# Substitutions in a nanobody against a Paenibacillus DUF1433 protein

The target is a DUF1433 domain-containing protein from Paenibacillus.

Target sequence: MNKDEDAELISKAKTTAVQYLKEKYKLDVEITYAKKMPTYVNSKIDLRGHVIGHEKQEFSISVDYTTQKASGLGINPELEKVLIQNGTYPNTQNHLDK

Starting nanobody, numbered sequentially along the chain: EVQLLESGGGEVQPGGSLRLSCAASGFTISTYLTSWYRQAPGKQREWVSVISASGATLYAESVKGRFTISRDNAKNTLYLQMSSLRAEDTAVYYCTSLIYADPDHPRFKRYWGQGTLVTVKP

In silico complex, binder last:
Amino acid sequence: MNKDEDAELISKAKTTAVQYLKEKYKLDVEITYAKKMPTYVNSKIDLRGHVIGHEKQEFSISVDYTTQKASGLGINPELEKVLIQNGTYPNTQNHLDK
Amino acid sequence: EVQLLESGGGEVQPGGSLRLSCAASGFTISTYLTSWYRQAPGKQREWVSVISASGATLYAESVKGRFTISRDNAKNTLYLQMSSLRAEDTAVYYCTSLIYADPDHPRFKRYWGQGTLVTVKP
């Protein structure tokens, strides 16, 4: 296991997450937490942070470092209000499963 | 019809543990953000935790490190594992989701469960 390789994967995942949040949700964010499990466990990096200038608008998101796909945006109430107001509330399906 | 049904509340001593469950029907829990809130007597309802579709989690500072949100997608059920409970955790706990559940009403609607009471007693 190479600590320098993990640091590179984490750095790339942060860039992916920042770009994803900017493009899909129009959020300018700062990443304040990153966790990578050993490669044999999974291929994901868990990230947390907040909107720049709005530390109470918090999120969590995962990046798969083998595909560079971001997914699973979790948000607290302060950020939820913003995304609802902006019409970008995170929902992977926008239809009724009834 | 969309329903959320909480269970698992009860009385517990300080430092104890409980696991709350929230059985969801009428929608697939894993496709929406689902959250726990709580309301202590005489207080405003406050957010506790959220889990995203991919399993990403956030917690209120007051419960971080003591509570764990999780779900079982096969059972369509949300959980809150509570440990190191304190008197301040006494509240009715609610699960909730903001979903697009009404085909005749084209906006998100927030659904709440009935709540389950957690009492932490000396």

All structures and binding effects here are computed rather than measured, and may be mistaken.

## Trial 1: Ser52His

What does Ser52His, in the binder's CDR2, do to the starting design?

Result: The variant ranks worse. Neither it nor the starting design can be placed reliably on the target, so contacts cannot explain the difference. The starting design remains the baseline, the best design so far.

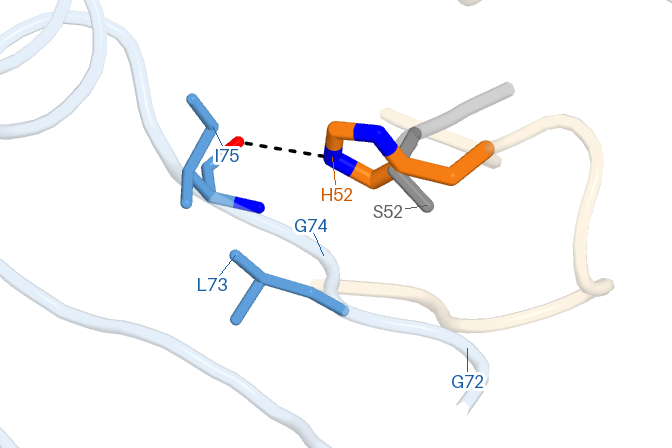
Ser52His, with the old side chain in gray, the new one in orange, and target residues Gly72, Leu73, Gly74 and Ile75 in blue. These views use one predicted model apiece and draw its polar contacts as dashes; the text follows the consensus of the predictions, so the two can differ.

## Trial 2: Ala56Ser

How does the binder fare when Ala56Ser adds a hydroxyl to CDR2?

Result: The substitution is predicted to be beneficial. The binder now takes a defined position, with Ser56 lying against target Gly72 and hydrogen bonding to its backbone and to target Ser60. Alanine's methyl group cannot make these bonds, so the hydroxyl plausibly helps fasten CDR2 to a strand and a loop of the target. Ser56 is carried forward.

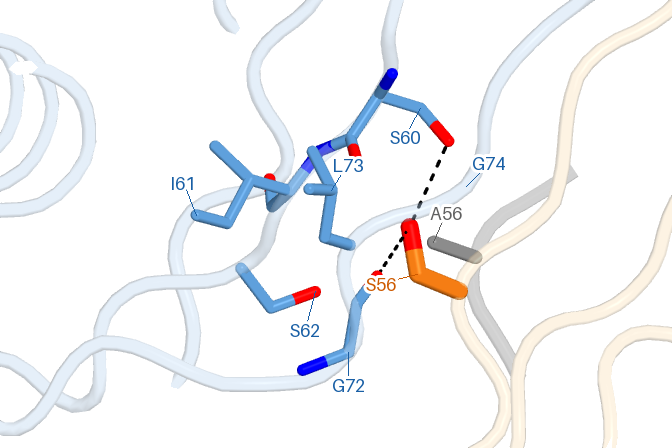
Ala56Ser with target residues Ser60, Ser62, Gly72 and Gly74.

## Trial 3: Leu58Tyr

What follows when Leu58Tyr puts an aromatic ring in CDR2?

Result: This design ranks far worse. In the baseline, binder Leu58 nestles against the target's strand residues Arg48, Glu58, Phe59 and Ser60 and its loop residues Ile75 and Asn76. With tyrosine there is no dependable binding mode, perhaps because the larger, rigid ring does not fit that space. Leucine stays.

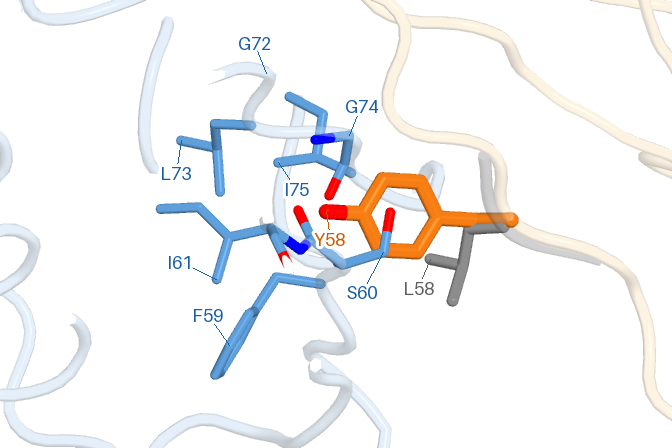
Leu58Tyr overlaid on the baseline pose, with target Phe59, Ser60, Gly74 and Ile75.

## Trial 4: Leu58Val

How does Leu58Val, a smaller hydrophobic residue at the same position, compare?

Result: It is expected to reduce affinity sharply. The complex becomes uncertain, leaving no valine contacts to inspect. Valine is a carbon shorter than leucine and may be unable to span the gap between target Phe59 and Ile75. The baseline is unchanged.

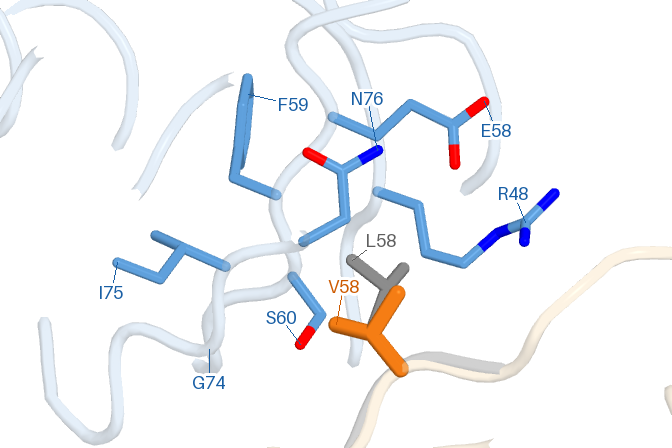
Leu58Val superimposed on the baseline pose, with target Arg48, Phe59, Ile75 and Asn76.

## Trial 5: Arg110Tyr

What is the effect of Arg110Tyr, which trades a positive charge in CDR3 for a neutral ring?

Result: The trade is predicted to be strongly deleterious. Binder Arg110 forms a salt bridge with Glu80 on a target helix, whereas the tyrosine variant has no well-defined placement. Tyrosine cannot supply the complementary charge, which is a likely cause. Arginine is retained.

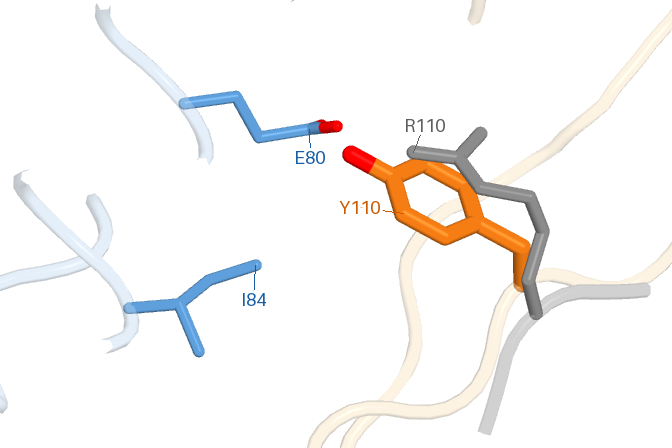
Arg110Tyr laid over the baseline pose, beside target Glu80 and Ile84.

## Trial 6: Phe108Leu

Where does Phe108Leu, an aromatic-to-aliphatic substitution in CDR3, leave the design?

Result: It ranks better. Leu108 rests against target Tyr89, as the phenylalanine does in the baseline. Elsewhere, binder Thr31 gains a backbone hydrogen bond to target Thr92, and binder Tyr100 comes against target Asn91. The smaller side chain may let the neighboring loops settle closer while preserving the hydrophobic contact. The baseline becomes Ala56Ser/Phe108Leu.

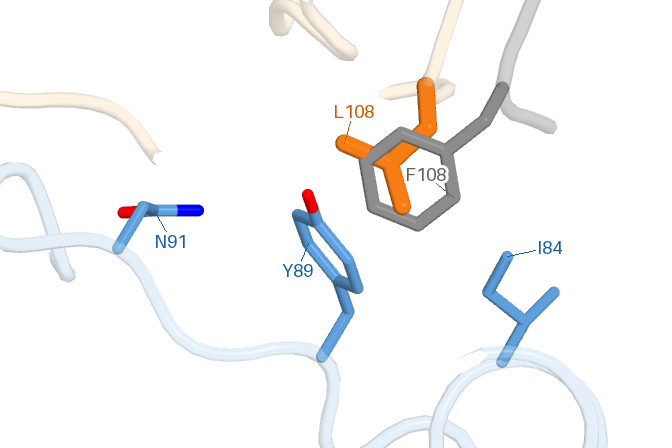
Phe108Leu with target residues Ile84, Tyr89 and Asn91.

## Trial 7: Thr57Ser

What happens when Thr57Ser removes a methyl group from CDR2?

Result: The substitution is predicted to be neutral. Either residue only grazes target Arg48 and Ser60, suggesting that the methyl contributes little. Binder Tyr100 shifts from target Asn91 to Thr92 and His95, and binder Thr31 loses its backbone hydrogen bond to Thr92, with no evident net effect. The baseline keeps threonine.

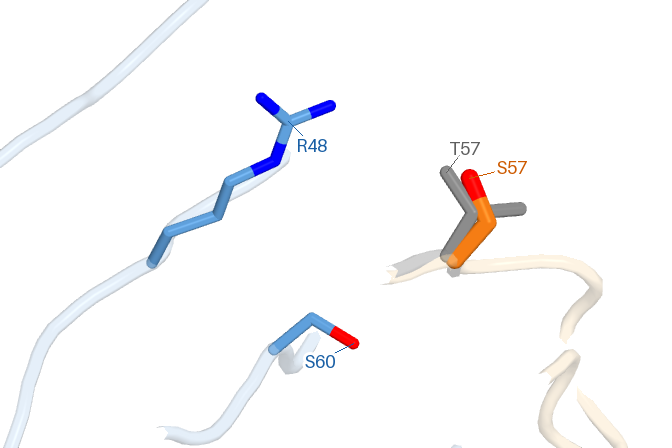
Thr57Ser beside target Arg48 and Ser60.

## Trial 8: Leu58Ile

How does the design respond to Leu58Ile, which replaces the CDR2 leucine with its isomer?

Result: A large reduction in affinity is expected. Leucine's packing across the target's strands and loop gives way to an unresolved binding mode. Isoleucine has the same size and similar hydrophobicity but branches closer to the backbone, so shape appears to matter here. The substitution is dropped.

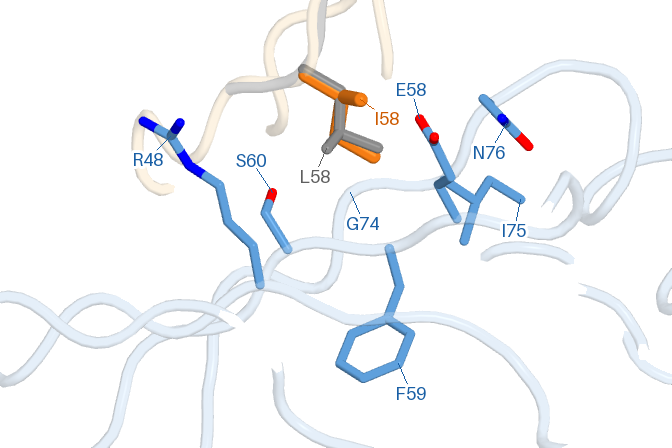
Leu58Ile among target residues Arg48, Glu58, Phe59, Ser60 and Ile75.

## Trial 9: Ser52Glu

What comes of placing an acidic side chain in CDR2 with Ser52Glu?

Result: The variant ranks far worse. Binder Ser52 sits against target Gly72 and hydrogen bonds to its backbone, but the glutamate variant finds no convincing position. Such a close approach to the main chain probably leaves little room for a longer, charged group. A size limit would also fit the earlier histidine result. Serine remains.

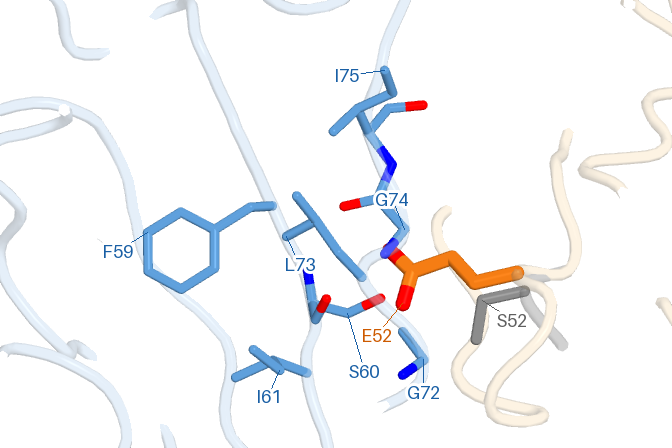
Ser52Glu overlaid on the baseline pose, with target Ser60, Gly72, Leu73 and Gly74.

## Trial 10: Arg110Glu

What does reversing a CDR3 charge with Arg110Glu do?

Result: The reversal is predicted to be highly deleterious. Glutamate cannot replace arginine's salt bridge to target Glu80 and would probably repel that residue, and the binder's orientation becomes uncertain. Together with the tyrosine result, this points to a preference for positive charge. Arg110 stays in the baseline.

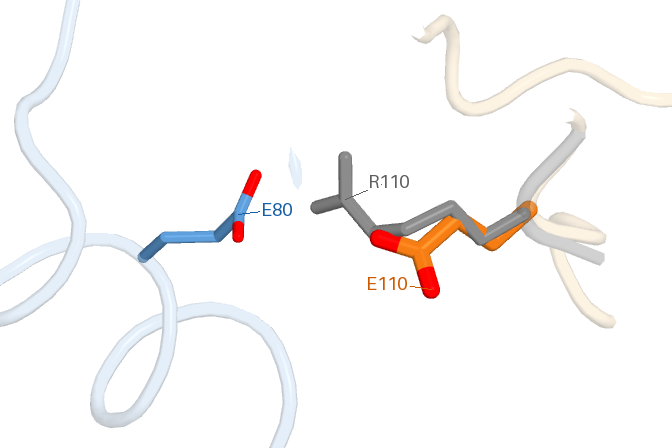
Arg110Glu superimposed on the baseline pose, with target Glu80.

## Trial 11: Leu58Ala

How does Leu58Ala, which leaves a methyl side chain at this CDR2 position, rank?

Result: It ranks far worse than the baseline. No reliable complex emerges for the variant. Alanine lacks most of the surface that leucine presents to target Phe59, Ile75 and their neighbors, so it would likely leave a cavity. Leucine is kept.

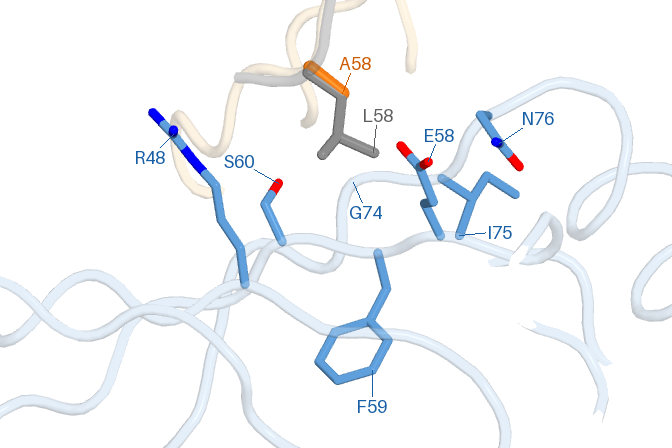
Leu58Ala laid over the baseline pose, with target Arg48, Phe59, Ser60 and Ile75.

## Trial 12: Ser54Gln

What changes when Ser54Gln lengthens a polar side chain in CDR2?

Result: The substitution is expected to enhance affinity. Binder Ser54 only brushes target Lys44, Ser62, Ser71 and Gly72, while Gln54 lies against Ser71 and Gly72 and hydrogen bonds to the Gly72 backbone. Glutamine's reach seems to turn a loose approach into a useful contact. Binder Tyr100 also gains packing with target His95. The baseline is now Ser54Gln/Ala56Ser/Phe108Leu.

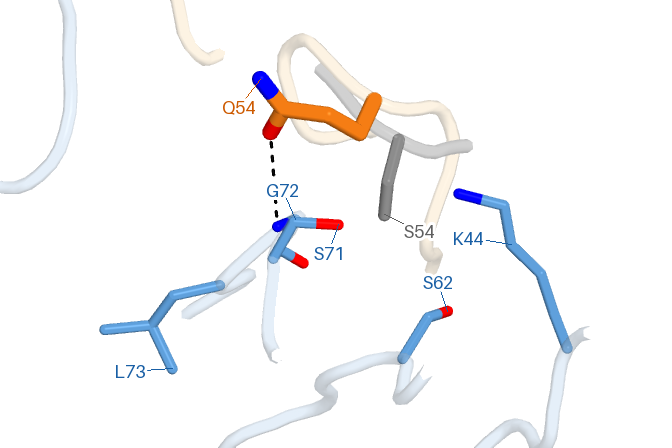
Ser54Gln with target residues Lys44, Ser62, Ser71 and Gly72.

## Trial 13: Leu58Gln

What happens when Leu58Gln swaps a hydrocarbon side chain in CDR2 for an amide?

Result: The swap is predicted to be strongly deleterious. Leucine's broad contact, including target Phe59 and Ile75, is replaced by no clear arrangement of the two proteins. Burying an amide without suitable hydrogen-bond partners is costly, and glutamine also differs in shape, so either could contribute. The baseline stands.

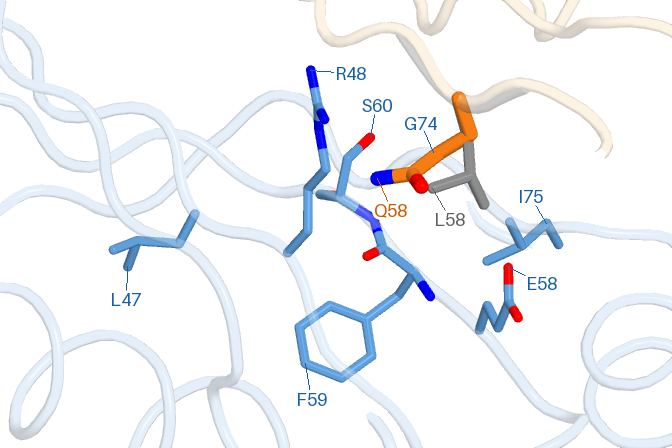
Leu58Gln overlaid on the baseline pose, with target Leu47, Arg48, Phe59 and Ile75.

## Trial 14: Leu98Arg

How does the binder fare with Leu98Arg, which adds a positive charge to CDR3?

Result: It ranks far worse. Binder Leu98 leans on a hydrophobic patch formed by target Ile84 and Tyr89, and with arginine the binder has no settled position. Although target Glu80 is nearby, a long, charged side chain probably suits the patch poorly. Leu98 is retained.

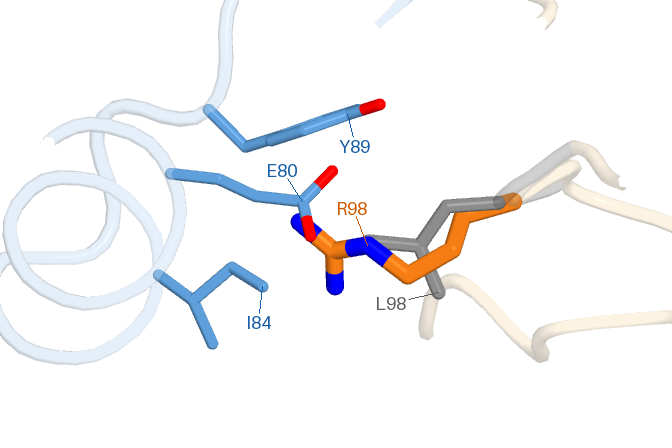
Leu98Arg superimposed on the baseline pose, with target Glu80, Ile84 and Tyr89.

## Trial 15: Leu98Phe

What does Leu98Phe, an aromatic residue at the same position, do?

Result: It is expected to reduce affinity greatly. Leucine's contacts with target Ile84 and Tyr89 have no trustworthy counterpart, since the variant cannot be positioned with confidence. Hydrophobicity alone appears insufficient, and the ring may be too bulky or too flat for the space. The substitution is not carried forward.

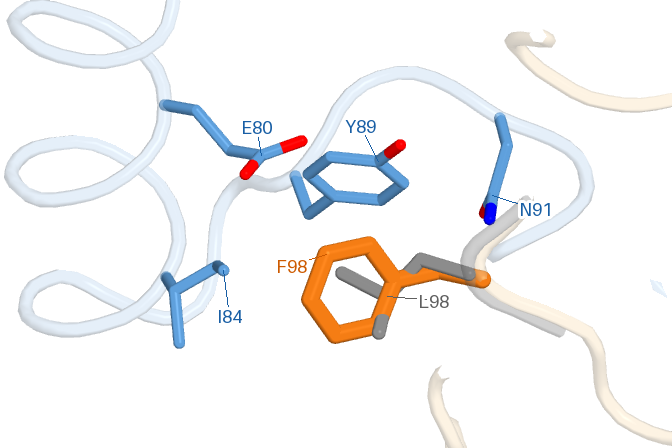
Leu98Phe laid over the baseline pose, with target Glu80, Ile84, Tyr89 and Asn91.

## Trial 16: Tyr59Arg

What is the effect of Tyr59Arg, which brings a basic residue into CDR2?

Result: The design ranks worse. Binder Tyr59 makes no lasting contact with the target, but Arg59 puts its positive charge near target Arg48. Repulsion is a reasonable explanation, and it suggests that a position can matter without any packing of its own. Tyrosine stays.

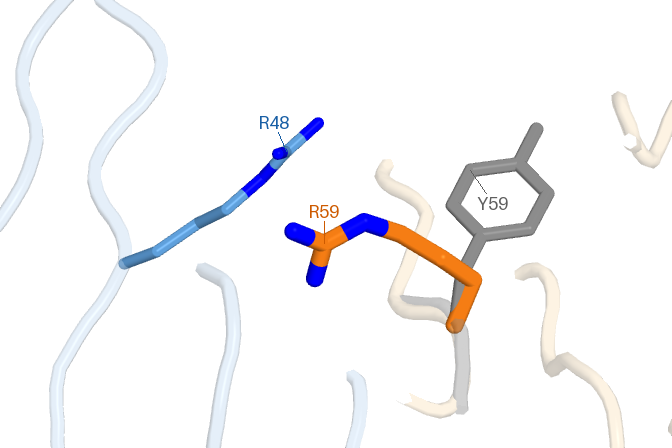
Tyr59Arg beside target Arg48.

## Trial 17: Leu98Val

How does shortening a CDR3 side chain with Leu98Val affect the design?

Result: The effect is predicted to be strongly deleterious. Val98 still meets target Tyr89 but loses leucine's contact with Ile84, and binder Tyr32 no longer rests on target Asn91. Taken with the arginine and phenylalanine results, this suggests that position 98 needs a nonpolar side chain just large enough to bridge Ile84 and Tyr89. The baseline keeps leucine.

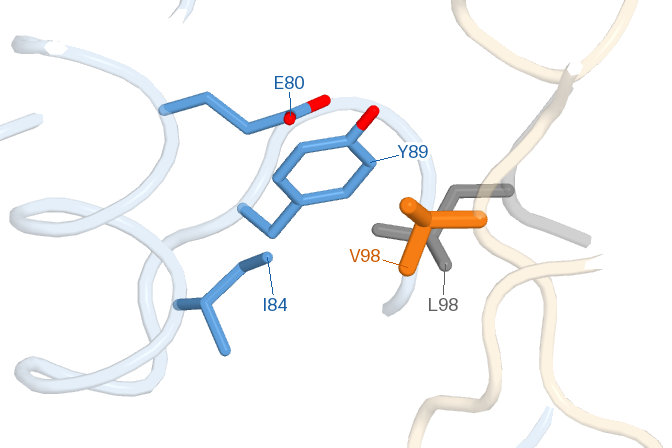
Leu98Val with target residues Glu80, Ile84 and Tyr89.

## Trial 18: Leu58Val

How does Leu58Val rank now that the baseline also carries Gln54 and Leu108?

Result: It again ranks far worse. Leucine's fit against the target's strands and loop is once more replaced by an uncertain complex. The substitutions adopted in between apparently cannot make up for valine's shorter reach and different branching. Leu58 remains.

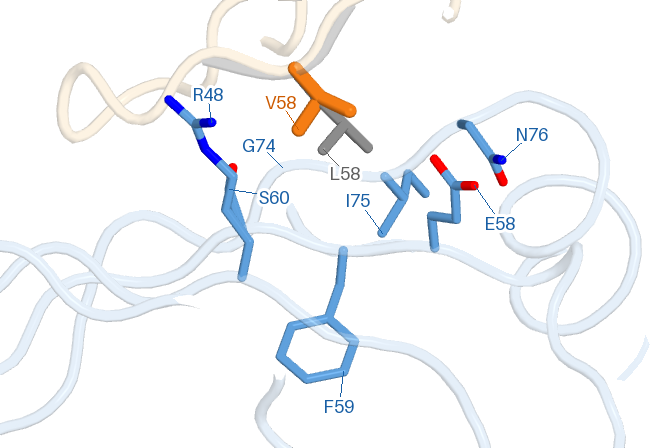
Leu58Val overlaid on the baseline pose, with target Glu58, Phe59, Ser60 and Ile75.

## The best design

The best design overall is Ser54Gln/Ala56Ser/Phe108Leu. It ranks far better than the starting nanobody, and its interface is predicted with moderate confidence.

Final sequence: EVQLLESGGGEVQPGGSLRLSCAASGFTISTYLTSWYRQAPGKQREWVSVISAQGSTLYAESVKGRFTISRDNAKNTLYLQMSSLRAEDTAVYYCTSLIYADPDHPRLKRYWGQGTLVTVKP

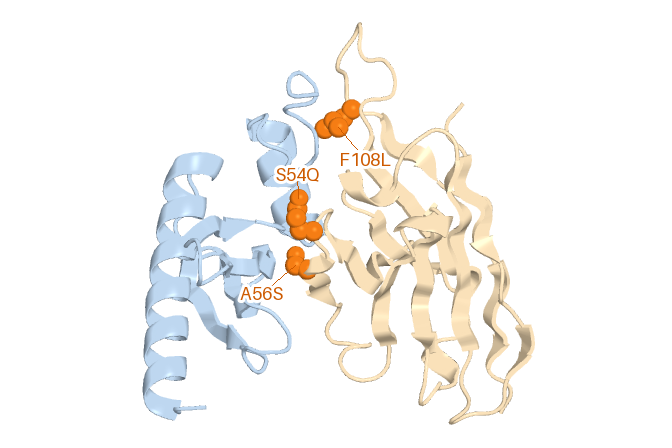
The whole final complex, with the target in pale blue, the binder in pale orange, and the side chains that differ from the start as orange spheres.

## What does this target want from a binder?

The predictions favor leucine at binder positions 58 and 98. Leu58 covers the surface around target Phe59 and Ile75, and tyrosine, valine, isoleucine, alanine and glutamine all rank far worse there. Leu98 bridges target Ile84 and Tyr89 and is strongly preferred to arginine, phenylalanine or valine. Binder position 108 also meets Tyr89, with leucine favored over phenylalanine.

Around target Gly72, the models favor neutral polar side chains that can hydrogen bond to the backbone: a small serine at binder position 52, a longer glutamine at 54, and a serine at 56 that also reaches target Ser60. Position 57 accepts threonine or serine, consistent with its making a backbone hydrogen bond to target Ser60 in the final model. Opposite target Glu80, the preference is for a positive charge, supplied by binder Arg110.

Other binder residues complete the modelled interface, though no trial tests them. Tyr32 meets target Asn91, Leu33 lies against Ile75, Tyr89 and Pro90, framework Trp47 covers Asn76 and Pro77, and Tyr100 contacts Asn91, Thr92 and His95.

The predictions argue against reshaping binder Leu58 or Leu98, putting a bulky or acidic residue at 52, removing or reversing the charge at 110, and adding a positive charge at 59, close to target Arg48.